# Mutations in a minibinder against a Cro/CI family transcriptional regulator

The target was a bacterial Cro/CI family transcriptional regulator.

Target sequence: MTPEQALEKAILLAGGTSALSRCLGISSQAISQWSVVPAVRVNAVVKATGGKVKANQLRPDVFGAHSAA

Starting binder sequence: SPEEEAKKRRYARLVMEALEDAMLQEDNEEFMSFASKLGLAKPSQFKKLKKLVKEVIEEMGDEIVKVMDKEGDIEKGLEKVMKLVMKRALSR

A model of the two together, with the target as the first chain:
């Protein structure tokens, strides 16, 4: 799943852009301009989905696990 | 080292991303206070504000890496770094 697809999924799970905007306390216009979730917003988006979308899905470039586990 | 330069560039992009998000929201009181203190709080001045902030981030490259690596939590690190960048910009 791409970061763009993860954002789309988070919007759907929150109940739409307007619903997500209310959860985050920002404008729906601001969310509509995102191609991916800004790193500073990732935790709030994870919370808005009830944890169904994870930080490493929204921003793997920031929260991605390396293959060495 | 190429790895350290890549990390510095990555963190600089993330800090700039966070500050641009603050500009978009316009309801971040700390950021708006910072912009007002510089006389750059109007949308017509944001291009100049972005340029100044980018210069400060570049000056602080090694310091930003140290703070981000020490914090470990990316969001908390970005919050700390944003405050440091704003403080540094005001003291220039």
């Amino acid at each position: 799943m791409t970061p763009e697809q993860a954002l789309e999924k988070a919007i759907l799970l929150a109940g739409g852009t307007s619903a997500l905007s209310r959860c985050l306390g920002i404008s729906s216009q601001a969310i509509s301009q995102w191609s991916v979730v800004p790193a500073v917003r990732v935790n709030a988006v994870v919370k808005a989905t009830g944890g169904k979308v994870k930080a490493n899905q929204l921003r793997p470039d920031v929260f991605g696990a390396h293959s060495a586990a | 080292s190429p790895e350290e330069e890549a990390k510095k560039r990555r963190y600089a992009r993330l800090v700039m991303e966070a500050l641009e998000d603050a500009m978009l929201q316009e309801d971040n009181e700390e950021f708006m206070s910072f912009a007002s203190k510089l006389g750059l709080a109007k949308p017509s001045q944001f291009k100049k504000l972005k340029k100044l902030v980018k210069e400060v981030i570049e000056e602080m490259g090694d310091e930003i890496v140290k703070v981000m690596d020490k914090e470990g939590d990316i969001e908390k690190g970005l919050e700390k770094v944003m405050k440091l960048v704003m403080k540094r910009a005001l003291s220039r």

Nothing here was measured in the laboratory: all structures and outcomes were computational predictions.

## Trial 1: L78K

Leu78, in the binder's fourth helix, rested against target Val40 and was changed to lysine. The variant was far inferior to the starting design by the score. It could not be placed reliably on the target, probably because a charged amine is costly to bury against valine. The starting design remained the template, the best design so far and the basis for the next trial.

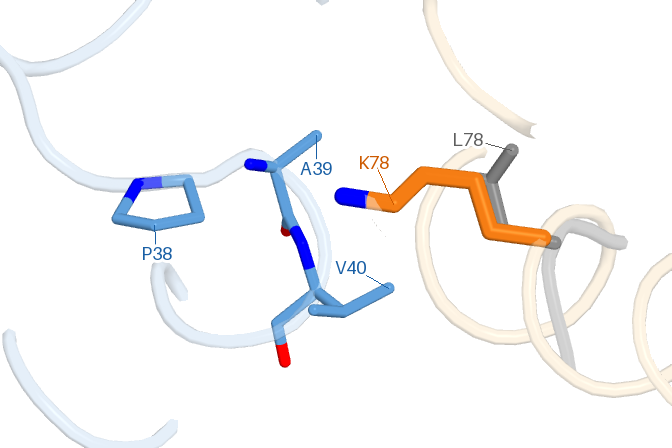
L78K overlaid on the template's pose near target Pro38, Ala39 and Val40, with the old side chain gray, the new one orange and target residues blue. Dashes in these pictures mark polar contacts in a single prediction; only those that persist from model to model count as bonds in the text.

## Trial 2: E17P

Proline replaced Glu17 in the binder's first helix. The glutamate had touched target Pro38, hydrogen-bonded to the backbone of Ala39 and formed a salt bridge with Arg59. By the score, the result was greatly inferior. No dependable binding mode emerged. Proline could supply neither polar interaction and may also have distorted the helix.

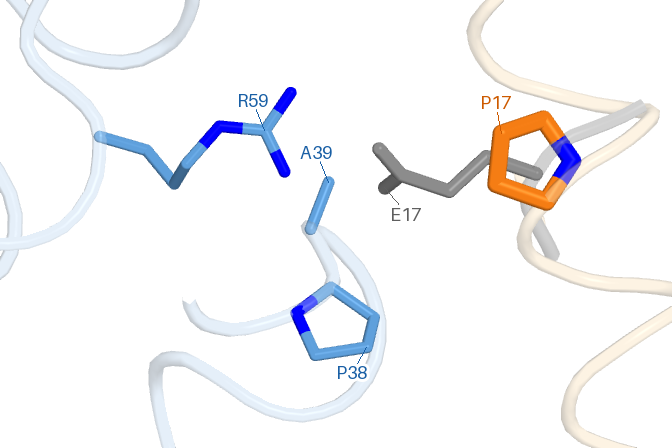
E17P overlaid on the template's pose, with target Pro38, Ala39 and Arg59.

## Trial 3: L24I and L78F

Binder Leu24, which met target Ala30 from the first helix, became isoleucine, while Leu78, against target Val40, became phenylalanine. The pair was about level with the template by the score and was not kept. Ile24 had no lasting contact, whereas Phe78 reached target Ala39 and Val40. Among other shifts, binder Asp27 gained a salt bridge to target Arg41 and binder Glu75 left Val40. Gains and losses may have cancelled.

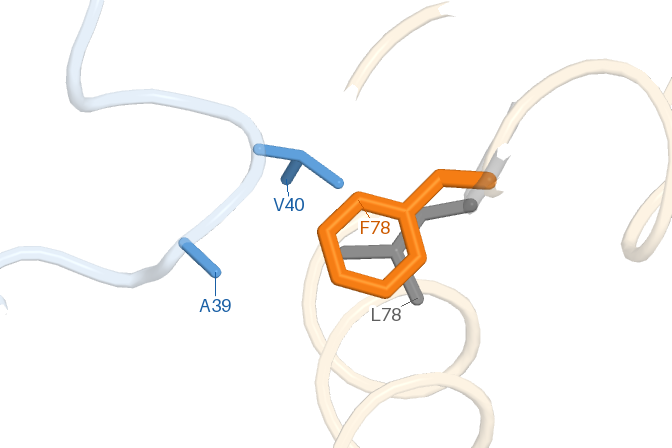
L78F beside target Ala39 and Val40.

## Trial 4: E26P

Glu26, in the loop after the binder's first helix, had no persistent contact with the target and was mutated to proline. This variant was superior by the score and became the template. Pro26 made no persistent contact either, so contacts did not explain the gain. Proline restricts backbone rotation and may have steadied the loop.

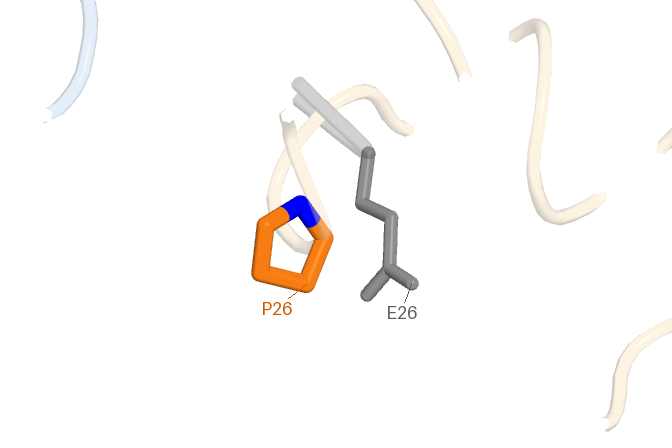
E26P, with no target residue near enough to be drawn.

## Trial 5: L24F and L78R

Phenylalanine replaced binder Leu24, then against target Ala30 and Gln33, and arginine replaced binder Leu78, against target Val40. The score rated the combination far inferior, and its position on the target was uncertain. A charge beside Val40 was a plausible cause, as with L78K, although Phe24 may have contributed.

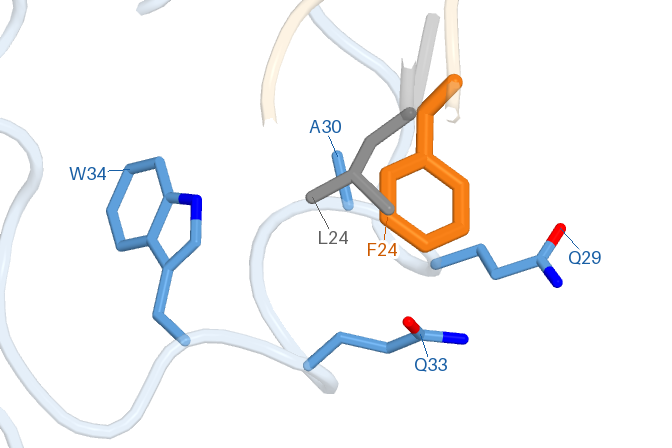
L24F with target Gln29, Ala30, Gln33 and Trp34.

## Trial 6: L14M and Q25S

Leu14 in the binder's first helix lay against target Val62, and Gln25 in the following loop against target Ile26. Changing them to methionine and serine, respectively, gave a markedly inferior design by the score. Met14 kept Val62 and added target Ala39, but Ser25 only grazed target Ile26 and Arg41. Among changes elsewhere, binder Glu17 and Asp21 both lost their packing against target Pro38. The interface may have shifted unfavorably, though neither mutation could be singled out.

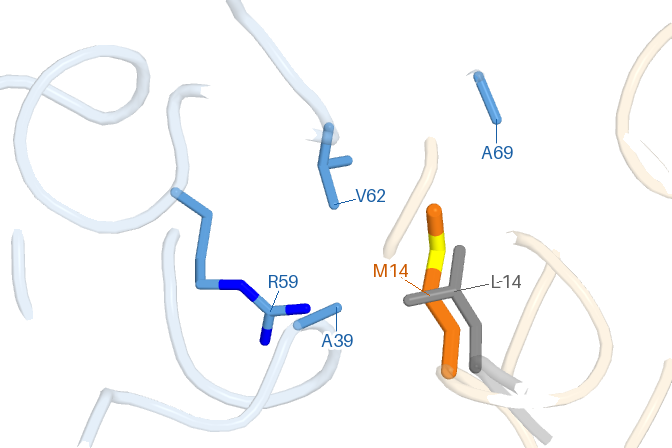
L14M with target Ala39, Arg59, Val62 and Ala69.

## Trial 7: Q25D

Binder Gln25, in contact with target Ile26, was exchanged for the shorter, negatively charged aspartate. The variant proved inferior by the score and was set aside. Asp25 still touched Ile26, and binder Glu75 gained packing and a backbone hydrogen bond with target Asn43. These contacts offered no clear reason for the decline.

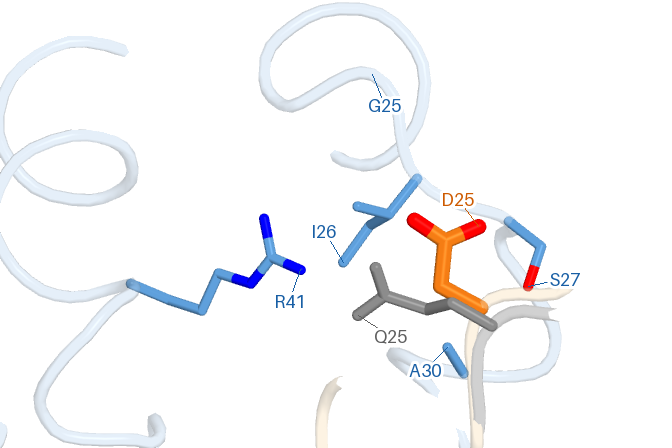
Q25D with target Gly25, Ile26, Ser27, Ala30 and Arg41.

## Trial 8: E75F

Glu75 in the binder's fourth helix leaned on target Val40 and hydrogen-bonded to Asn43. With phenylalanine in its place, the design was inferior by the score. The ring spread across target Val40, Val42, Asn43 and Phe63, and the hydrogen bond disappeared. Wider contact brought no benefit, perhaps because the rigid ring was too bulky for the site.

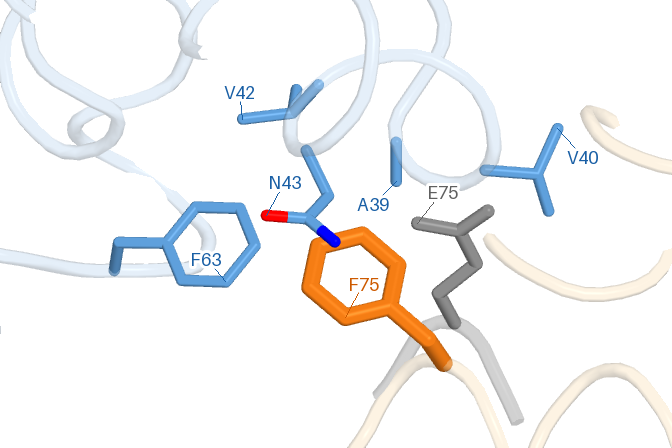
E75F with target Ala39, Val40, Val42, Asn43 and Phe63.

## Trial 9: L24A and V53I

Binder Leu24, against target Ala30 and Gln33, was shortened to alanine. Val53 in the binder's third helix, which had no regular target contact, became isoleucine. By the score the pair was superior, and both mutations joined E26P in the template. Ala24 only brushed Ala30, Ile53 stayed out of the interface, and binder Ala18 gained contact with target Val40. Less bulk at position 24 or fuller packing within the binder might have improved the fit, but the trial did not separate them.

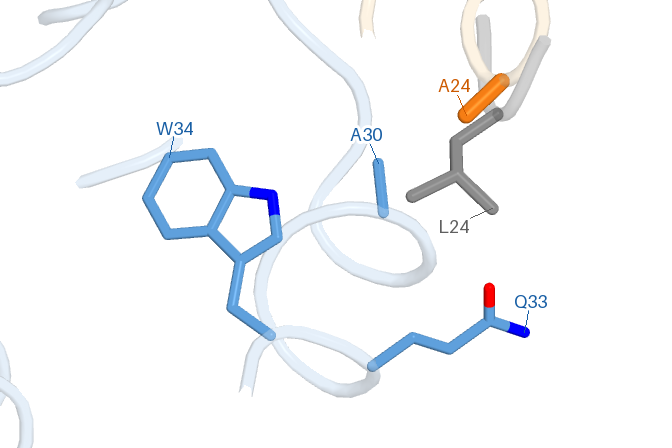
L24A with target Ala30, Gln33 and Trp34.

## Trial 10: L14Y and Q25Y

Tyrosines replaced binder Leu14 and Gln25, which had touched target Val62 and Ile26, respectively. The double mutant was far inferior by the score. The prediction gave no trustworthy arrangement of the complex, suggesting that one or both sites accommodated a large aromatic ring poorly.

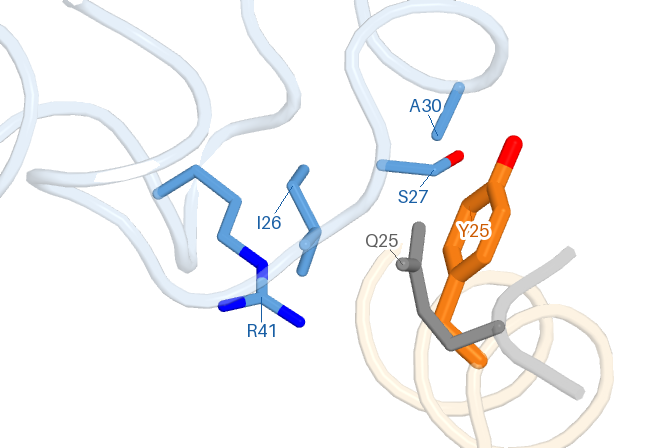
Q25Y with target Ile26, Ser27, Ala30 and Arg41.

## Trial 11: D21R

Asp21 in the binder's first helix sat against target Pro38 and Arg41, forming a salt bridge with the latter. Substituting arginine made the design greatly inferior by the score. No well-defined complex was predicted. Reversing the charge probably turned attraction to Arg41 into repulsion, while also adding bulk.

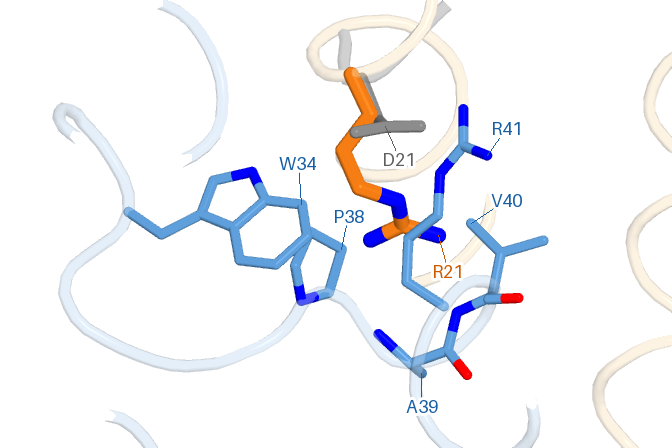
D21R overlaid on the template's pose, with target Trp34, Pro38, Ala39, Val40 and Arg41.

## Trial 12: Q25M

Methionine, similar in length to glutamine but nonpolar, replaced binder Gln25 beside target Ile26. The score placed this variant as inferior to the template. Met25 touched both Ile26 and target Arg41. The added packing may not have compensated for removing a polar group near a charged residue.

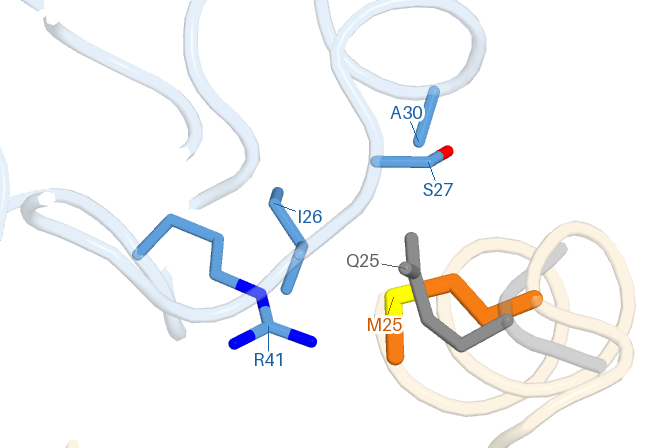
Q25M with target Ile26, Ser27, Ala30 and Arg41.

## Trial 13: Q25I

Binder Gln25, still against target Ile26, was changed to isoleucine. The outcome was far inferior by the score. Ile25 retained the same partner, so contacts alone left the loss unexplained. A nonpolar side chain branching close to the backbone may have suited this loop poorly.

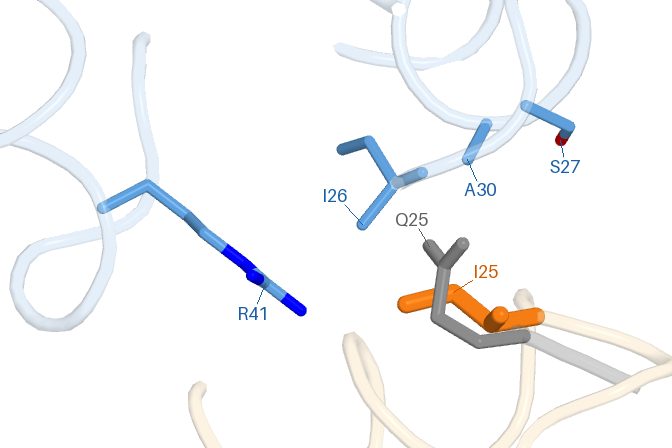
Q25I with target Ile26, Ser27, Ala30 and Arg41.

## Trial 14: L78W

Binder Leu78, which in this template covered target Ala39 and Val40, was enlarged to tryptophan. By the score, the mutant was markedly inferior. Trp78 kept only Val40, while binder Asp21 lost target Pro38 and binder Glu75 lost Val40. Since phenylalanine had been tolerated alongside L24I, the larger indole probably exceeded the available room and displaced its neighbors.

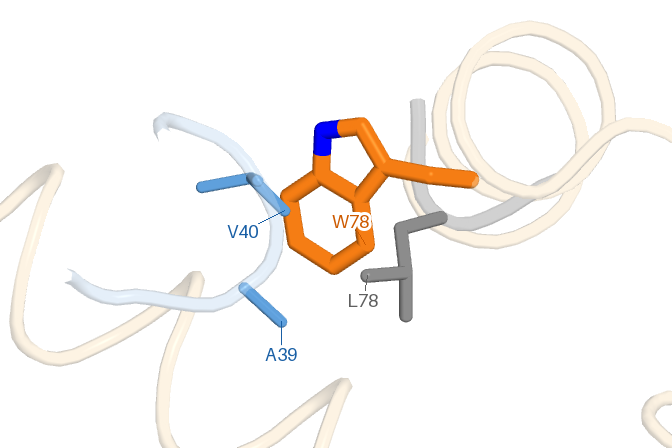
L78W beside target Ala39 and Val40.

## Trial 15: Q25W

Tryptophan took the place of binder Gln25, the neighbor of target Ile26. This gave a far inferior design by the score. Trp25 lay against Ile26 and also reached target Ala30. As with methionine, extra contact did not help, consistent with a site that preferred a polar group to hydrophobic bulk.

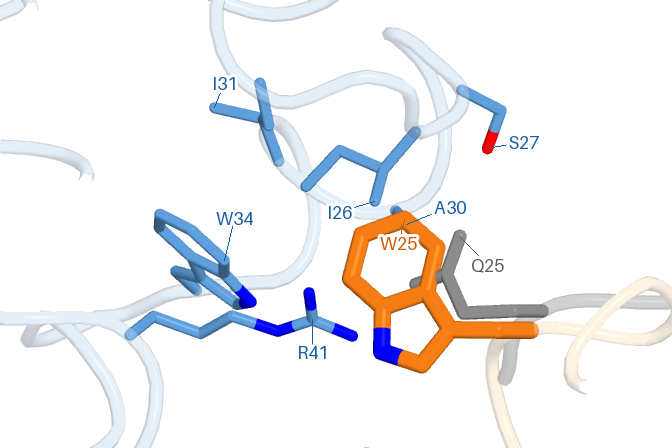
Q25W with target Ile26, Ser27, Ala30, Ile31, Trp34 and Arg41.

## Trial 16: R10A

Arg10 in the binder's first helix, which hydrogen-bonded to the backbone of target Val62, was trimmed to alanine. The score was essentially unchanged, and the template kept arginine. Ala10 had no stable target contact. The lost bond apparently contributed little, perhaps because water could satisfy the same backbone group.

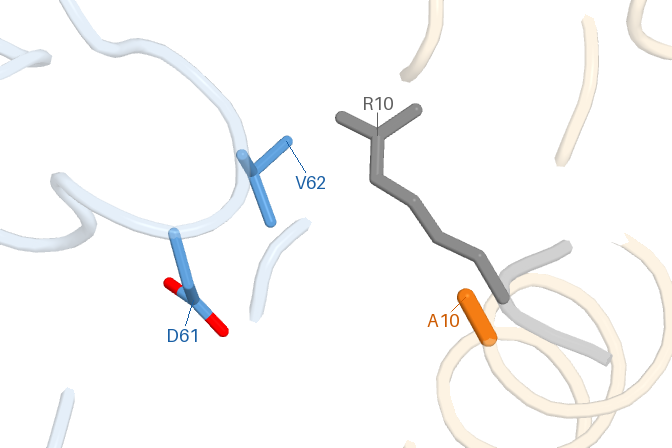
R10A with target Asp61 and Val62.

## Trial 17: D73N

Asp73, in the loop before the binder's fourth helix, had no sustained target contact and became asparagine. Variant and template were comparable by the score, so the mutation was not adopted. Asn73 likewise did not engage the target, suggesting that charge mattered little here.

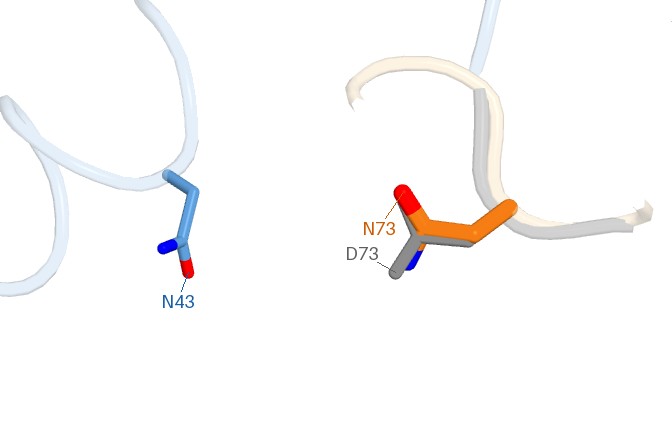
D73N with target Asn43.

## Trial 18: E75V

Valine replaced binder Glu75, which had touched target Val40 and Asn43 and hydrogen-bonded to the latter. The variant was superior by the score, and E75V entered the template. Val75 kept both packing partners without the hydrogen bond. Taken with E75F, this suggested that a compact nonpolar group suited the surface around Val40 better than a carboxylate or a large ring.

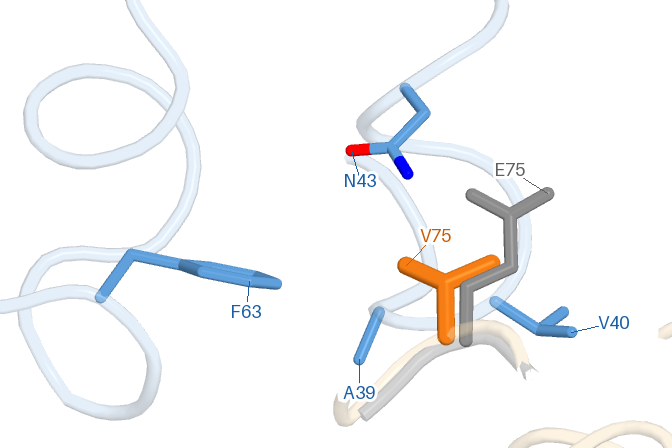
E75V with target Ala39, Val40, Asn43 and Phe63.

## Trial 19: Q25D

Binder Gln25, now touching target Ile26 and hydrogen-bonded to Arg41, was changed to aspartate. By the score the result was superior, and it became the template. Asp25 hydrogen-bonded to target Ser27 and rested on Ala30, while binder Pro26 reached target Gln29. Binder Asp21 lost its packing against target Arg41 but kept the salt bridge, and binder Ile74 lost target Phe63.

The same mutation had been inferior in trial 7, before L24A, V53I and E75V were present. Those changes may have let the loop settle where aspartate could reach Ser27, although which of them mattered was not established.

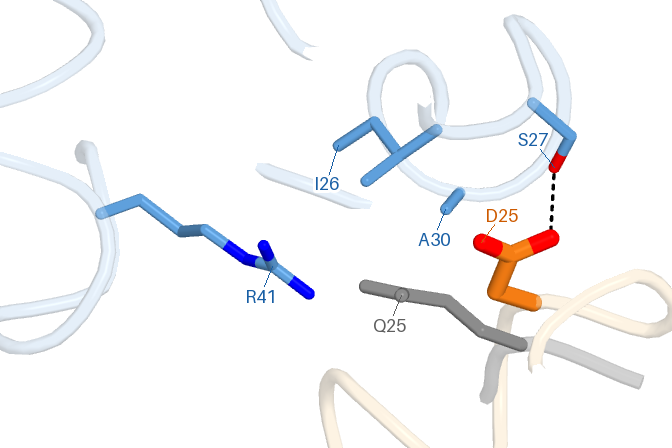
Q25D with target Ile26, Ser27, Ala30 and Arg41.

## The design with L24A, Q25D, E26P, V53I and E75V

The best design overall carried these five mutations. It was far superior to the starting design by the score, and its interface was predicted with confidence.

Final binder sequence: SPEEEAKKRRYARLVMEALEDAMADPDNEEFMSFASKLGLAKPSQFKKLKKLIKEVIEEMGDEIVKVMDKEGDIVKGLEKVMKLVMKRALSR

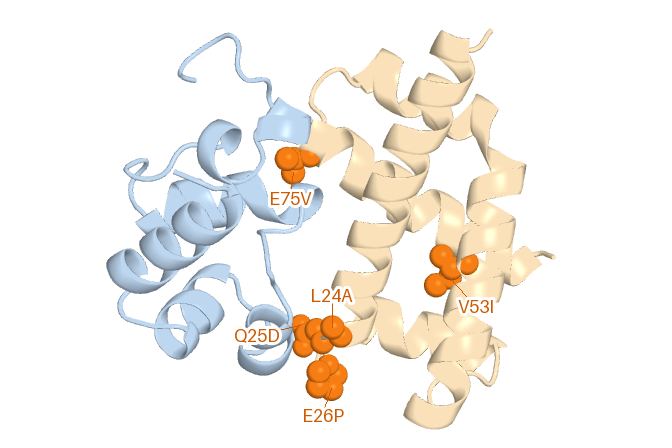
The whole final complex, with the target pale blue, the binder pale orange and side chains differing from the start as orange spheres.

## What the predictions favored

The predictions favored two acidic residues on the binder's first helix: Glu17, paired with target Arg59 and the Ala39 backbone, and Asp21, paired with target Arg41 and Trp34. Small and medium nonpolar side chains supplied the packing, with binder Ala18, Val75 and Leu78 around target Val40, and binder Leu14 and Ile74 against target Val62. In the binder's loop, proline was preferred at position 26 and a polar residue at 25, where aspartate surpassed glutamine only in the later template.

The predictions disfavored proline at binder position 17, arginine at 21, positive charge or tryptophan at 78, phenylalanine at 75, and hydrophobic replacements at 25. Against this target, they rewarded matching charge and side-chain size more consistently than added contact.